Redesigning a minibinder against the ribonuclease P protein component

The binder covers a surface of the Termititenax ribonuclease P protein component where a helix lies beside a sheet. Aromatic side chains and valines form a nonpolar patch there, edged by lysines and arginines.

Target sequence: MLKTLTRQSDFQTVYETGRKQVSRSFVLFYLPHAEFRYAVVASKKTIGNAVHRNRAKRLLRELVRSTAAPLLSGRQAGYLTLVARAAVLKTGLEQMKEELAKCLKNWLSD

Starting binder, 73 residues: QDEDDFDSLFSGRIERVFARQADFAAQLEDYGERNGPAARRALAKKLRAEMRRVLRANGFPVPKRLRAFGFDD

Modelled complex:
Amino acid sequence: MLKTLTRQSDFQTVYETGRKQVSRSFVLFYLPHAEFRYAVVASKKTIGNAVHRNRAKRLLRELVRSTAAPLLSGRQAGYLTLVARAAVLKTGLEQMKEELAKCLKNWLSD
Amino acid sequence: QDEDDFDSLFSGRIERVFARQADFAAQLEDYGERNGPAARRALAKKLRAEMRRVLRANGFPVPKRLRAFGFDD
Repeated sequence: MLKTLTRQSDFQTVYETGRKQVSRSFVLFYLPHAEFRYAVVASKKTIGNAVHRNRAKRLLRELVRSTAAPLLSGRQAGYLTLVARAAVLKTGLEQMKEELAKCLKNWLSD
Repeated sequence: QDEDDFDSLFSGRIERVFARQADFAAQLEDYGERNGPAARRALAKKLRAEMRRVLRANGFPVPKRLRAFGFDD
């Protein structure tokens, strides 16, 4: 299954040299790399309490599993970080899948 | 529910940096849509400086280029 980003140096590489795309429900940071790893983030300031943050993270993890892995399979490996925007809790899952697919297709065309 | 792997002290600081970066990126996108590219560039310059302060405050090196933050247009 998909590996998570767990090392500080990996996160530093993404925020120093990666690219970003802003979507309605999340912001995507990505960096091409030989390994595929990901992280999801939901802040107190943007999302609120722990219940809401856990739900936002669960939704973002599902997006990675259902949309990112299939689109990137055999094509592109890399580091992904998805940061929840407030709308993530109000956006339907199918719409969010379309949002992520659009971001990833832009990345793959590069 | 599965928790993210951000339980360590280092993970907490990384999460805060990404959250601030994402907030700035969203703010810049929304502002640019309302006010046009010149206004967007002016805000980006301010947010780039603020992002450097965020990185320092959380104990991270400040890179010469902030490409991932979208501030360099």

All structures and binding effects here are computed estimates, which only experiments could confirm. Each round alters the current lead, the best design so far. Changed residues belong to the binder, and the partners they touch belong to the target.

Round 1. D5->N/F18->L/A68->V alters a free loop aspartate, a helix phenylalanine nestled among target F11, V14, Y15, F29 and T81, and an alanine against target Y15 and G18. The model finds binding about as likely, so the start remains the lead. In a shifted pose, L18 touches target F11, V41 and T81, and V68 meets E16. New contacts from the binder's N-terminal loop may offset the smaller ring-free side chain at 18.

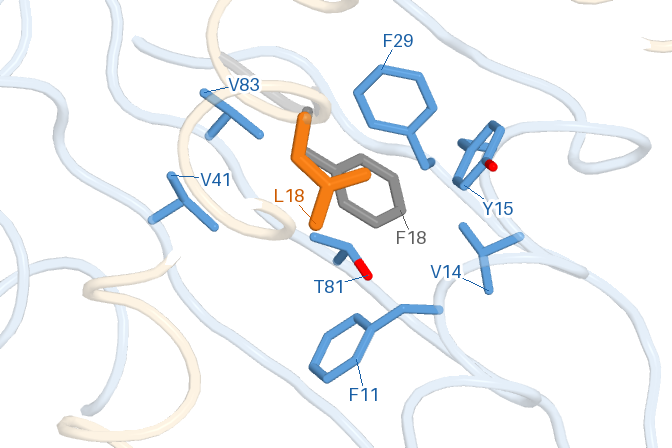
F18->L, with the old side chain gray, the new one orange, and target residues including F11, Y15, F29 and V41 blue. Each close-up shows one of several predicted models, with close polar atoms joined by dashes; the discussion ignores those that don't recur across predictions.

Round 2. In E3->D/F6->N/R65->M, loop residue F6 starts against target F11, A39 and V41, while E3 and R65 graze target R61 and E16, respectively. Predicted binding is much the same, and the lead stays. The pose shifts, and D3 and N6 lack steady partners. M65 settles on target Y15 and E16, perhaps compensating.

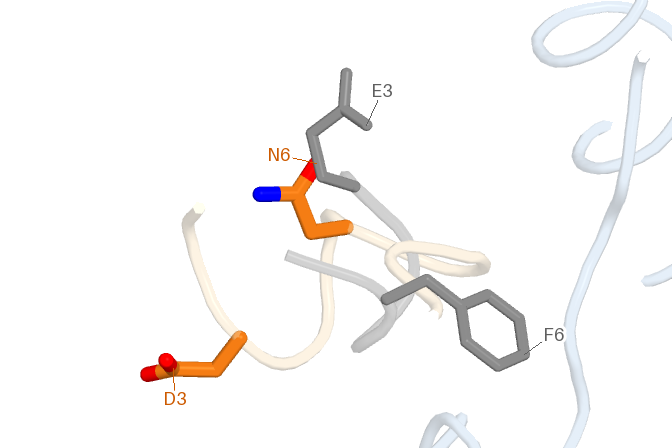
F6->N and E3->D, with the old binder laid onto the new pose.

Round 3. D4->V/I14->L/F69->T replaces residues that respectively form a salt bridge with target R61, touch F11 and lean on Y15. By the model, this variant is about equally likely to bind, and it is set aside. The bridge disappears and T69 only brushes target K20, but L14 still meets F11, suggesting that a similar aliphatic side chain serves there.

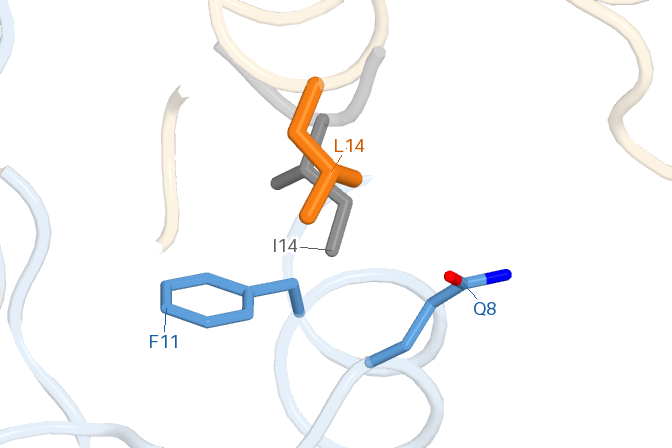
I14->L beside target Q8 and F11.

Round 4. Q21->R/F60->L/A68->F changes a helix glutamine on target F29, a loop phenylalanine on Q8, Q12 and Y15, and the alanine on Y15 and G18. The model rates it less likely to bind, and it is dropped. No reliable pose emerges, so contacts cannot explain the loss.

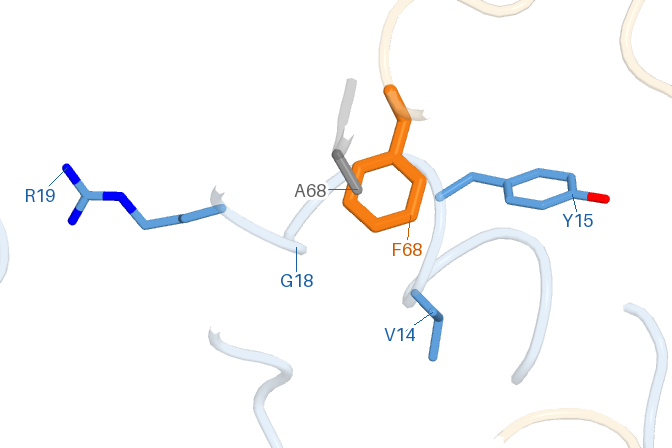
A68->F with target V14, Y15, G18 and R19.

Round 5. E15->A/R67->H/F69->K removes a helix glutamate that touches target V41 and pairs with K57, an arginine grazing E16 and G18, and the ring on Y15. This design is more likely to bind, by the model, and becomes the current lead. A15 merely brushes target V41, while H67 and K69 have no steady partners. The benefit may come from the shifted pose, in which binder Q21 reaches target K20.

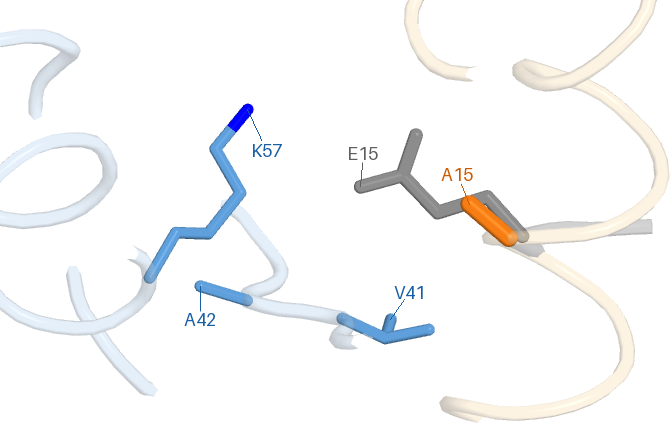
E15->A near target V41, A42 and K57.

Round 6. Before A15->M/F60->Y/G70->Q, A15 skims target V41, F60 rests on Q8 and Q12, and G70 skims K20. Binding becomes less likely in the model, so the lead stands. M15 presses on target V41, and Q70 hydrogen-bonds with Y15 and K20. However, Y60 loses target Q8, binder D7 loses its bridge to K57, and binder Q21 releases Y15 and K20. These losses plausibly outweigh the additions.

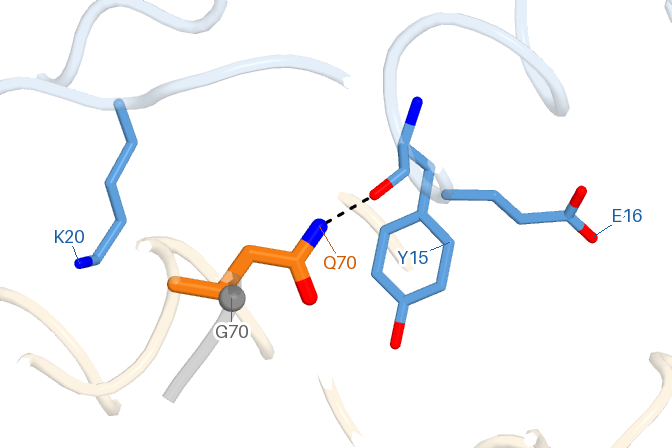
G70->Q with target Y15, E16 and K20.

Round 7. D7->S/F10->M/N35->E replaces a loop aspartate paired with target K57 and R61, plus two residues without lasting contacts. The computed likelihood of binding hardly moves, and nothing is kept. S7 gives up the salt bridges, while M10 finds target Q8 and binder F60 gains Y15, possibly an even trade.

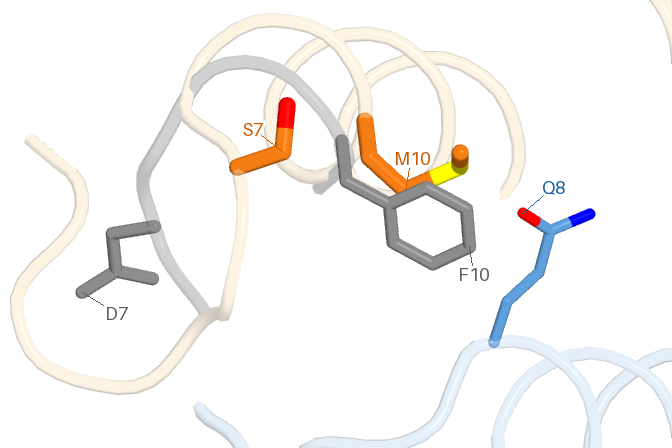
D7->S and F10->M with target Q8, the old binder laid onto the new pose.

Round 8. F6->Y/A22->L/G70->F enlarges a ring on target F11 and A39, a helix alanine against V27, F29 and V83, and the glycine near K20. The result is less likely to bind, by the model, and is discarded. The binder sits differently, with Y6 on target V41, L22 on F29, T81 and V83, and F70 on Y15 and F29. Leucine may be too bulky for the alanine's niche.

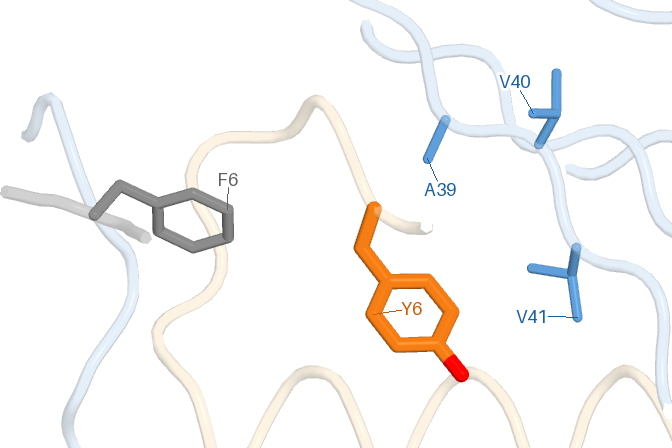
F6->Y with target A39, V40 and V41, the old binder laid onto the new pose.

Round 9. Of the residues changed in F10->Y/V17->T/D23->P, only V17 has a steady partner, target Y15. The model makes binding far less likely, and the lead is unchanged. There is no dependable pose to inspect, though proline could disrupt the binder's first helix and threonine makes a nonpolar contact more polar.

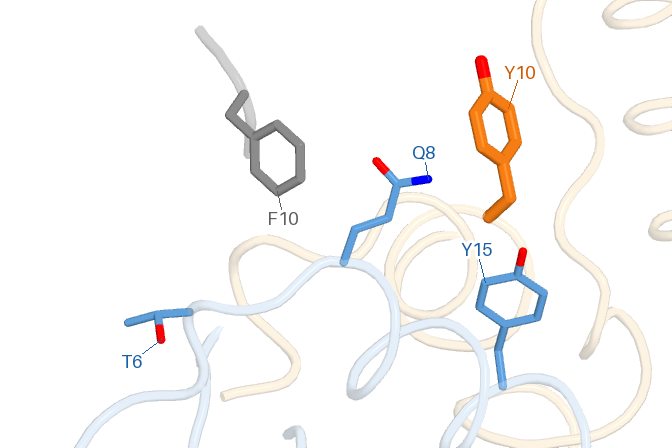
F10->Y with target T6, Q8 and Y15, the variant laid onto the earlier pose.

Round 10. F10->M/A25->L/K69->F alters two unengaged loop residues and a helix alanine that grazes target K20 and V22. Predicted to be more likely to bind, it takes over as the current lead. The pose shifts, placing M10 on target F11 and V41, L25 along K20, and F69 on Y15 and E16. Added nonpolar contact probably helps, but methionine came with no gain in round 7, so context seems to matter.

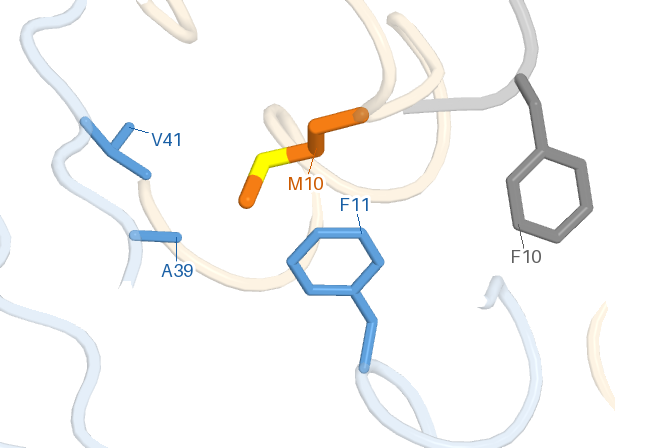
F10->M with target F11, A39 and V41, the old binder laid onto the new pose.

Round 11. In F6->V/A22->G/E29->R, F6 initially brushes target T4 and V40, A22 fits against V27, F29 and V83, and E29 lies on V22. This variant is far less likely to bind, by the model, and is rejected. V6 hydrogen-bonds through its backbone to target K57, and R29 bonds to the V22 backbone, but G22 scarcely reaches the sheet. Losing alanine's methyl group may leave a gap and loosen the helix.

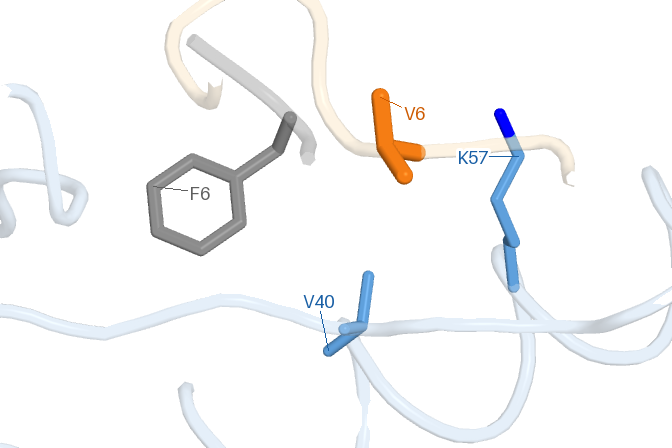
F6->V with target V40 and K57, the old binder laid onto the new pose.

Round 12. D7->S/V62->A/A68->R changes an aspartate now grazing target T4, a valine without steady contact, and an alanine whose backbone bonds to K20. The model judges binding more likely, making this the current lead. S7 forms a backbone-to-backbone hydrogen bond with target V40, R68 keeps the K20 bond and adds T17, and A62 stays free. Better anchoring of both loops is a plausible cause, though no change is isolated.

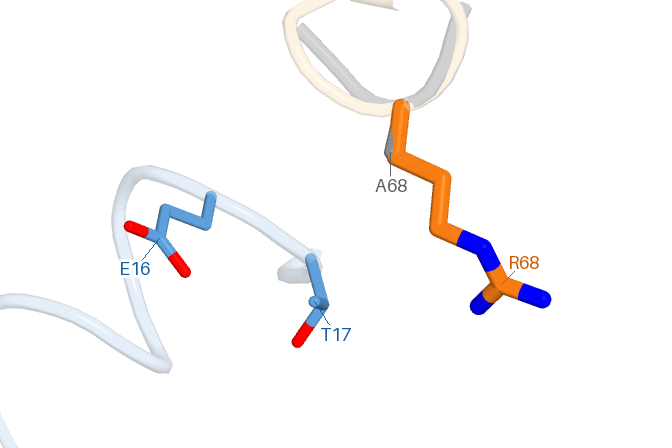
A68->R beside target E16 and T17.

Round 13. D23->E/Y31->T/A38->K involves helix positions, of which only D23 even grazes the target, at K45. Modelled binding is about as likely as before, and the lead holds. The longer E23 forms a salt bridge with target K45, while binder A22 loses F29. These may cancel, or the bridge may be worth little in water.

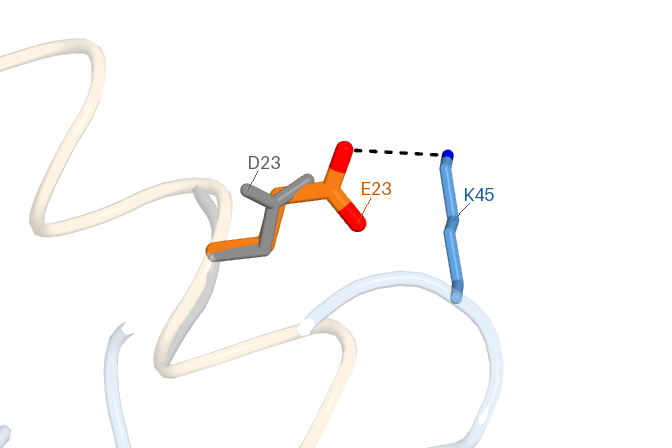
D23->E with target K45.

Round 14. D4->E/L25->D/R68->K replaces an aspartate skimming target R53, the leucine on K20, and the arginine touching T17 and K20. By the model, binding is far less likely, and the changes are dropped. E4 is free, D25 pairs with target K20, and K68 moves to E16. As the pose shifts, binder M10 leaves target F11 and V41, and binder Q21 loses its bond to Y15. The new charge pair apparently cannot repay those losses.

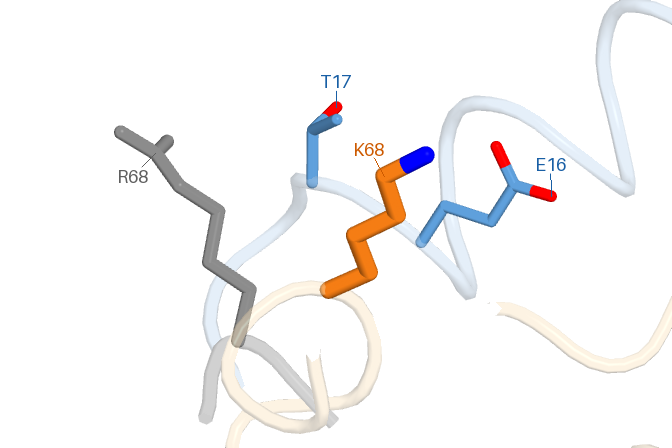
R68->K near target E16 and T17.

Round 15. Before D5->A/Q21->V/F69->Q, D5 pairs with target R53 and bonds backbone to backbone with A42, Q21 touches F29 and bonds to the Y15 backbone, and F69 covers Y15 and E16. The variant comes out less likely to bind in the model and is not kept. A5 disengages and V21 retains only target F29. Q69 bonds to the backbone of target Y15 and E16, seemingly too little compensation.

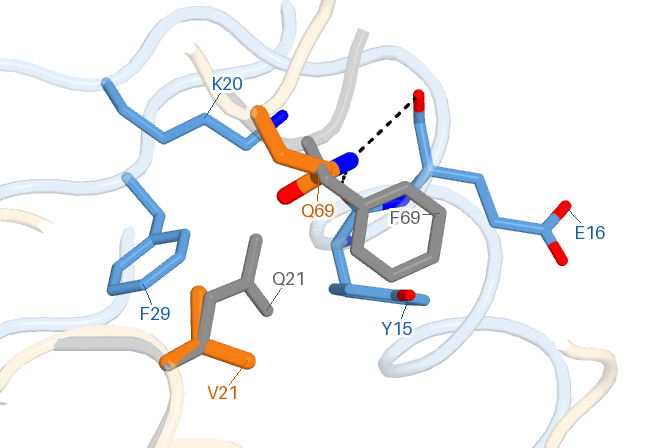
F69->Q and Q21->V with target Y15, E16, K20 and F29.

Round 16. M10->F/I14->A/L25->A changes the methionine on target F11 and V41, the isoleucine on Q8 and F11, and the leucine on K20. The model finds it far less likely to bind, so the lead remains. In a shifted pose, F10 only grazes target L5, A14 has no steady partner, and A25 meets F29. Losing the aliphatic cover over target F11 is a likely contributor.

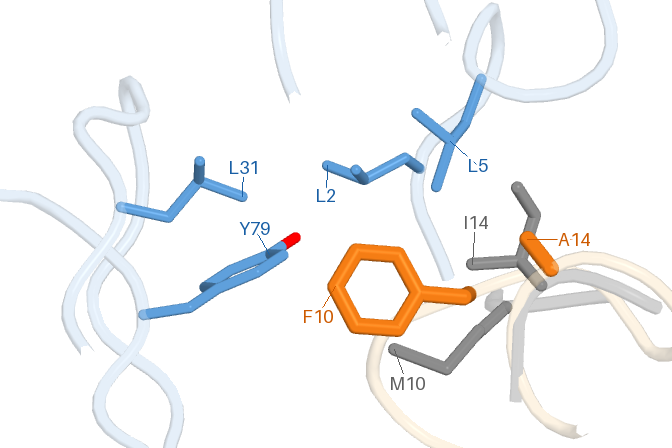
M10->F and I14->A with target L2, L5, L31 and Y79, the old binder laid onto the new pose.

The best design overall comes from round 12 and is predicted to be far more likely to bind than the start. It carries D7->S/F10->M/E15->A/A25->L/V62->A/R67->H/A68->R, with F69 restored.

Final sequence: QDEDDFSSLMSGRIARVFARQADFLAQLEDYGERNGPAARRALAKKLRAEMRRVLRANGFPAPKRLHRFGFDD

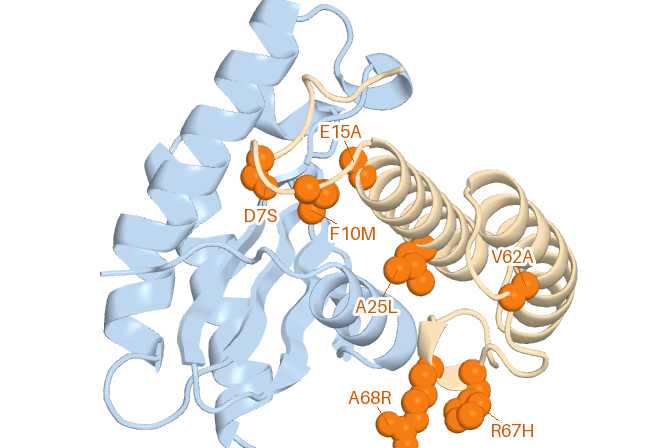
The final complex, with the target pale blue, the binder pale orange, and side chains that differ from the start as orange spheres.

Because changes came in groups, preferences at single positions are inferences. The predictions favor a binder with a nonpolar face over target F11, Y15, F29 and V41: flexible methionine at 10, isoleucine or leucine at 14, valine at 17, and a large hydrophobic residue at 18. Further along the helix, they favor glutamine at 21 to bond with the target Y15 backbone, alanine at 22 to fit against the sheet, and leucine at 25 along target K20.

In the binder's loops, the favored arrangement has D5 and S7 pairing with the backbone of target A42 and V40, F60 and F69 resting on the target helix, and R68 against target T17. The predictions argue against enlarging or removing the side chain at binder position 22, shrinking 14, putting proline in the first helix, or trading nonpolar contact for an extra salt bridge or hydrogen bond.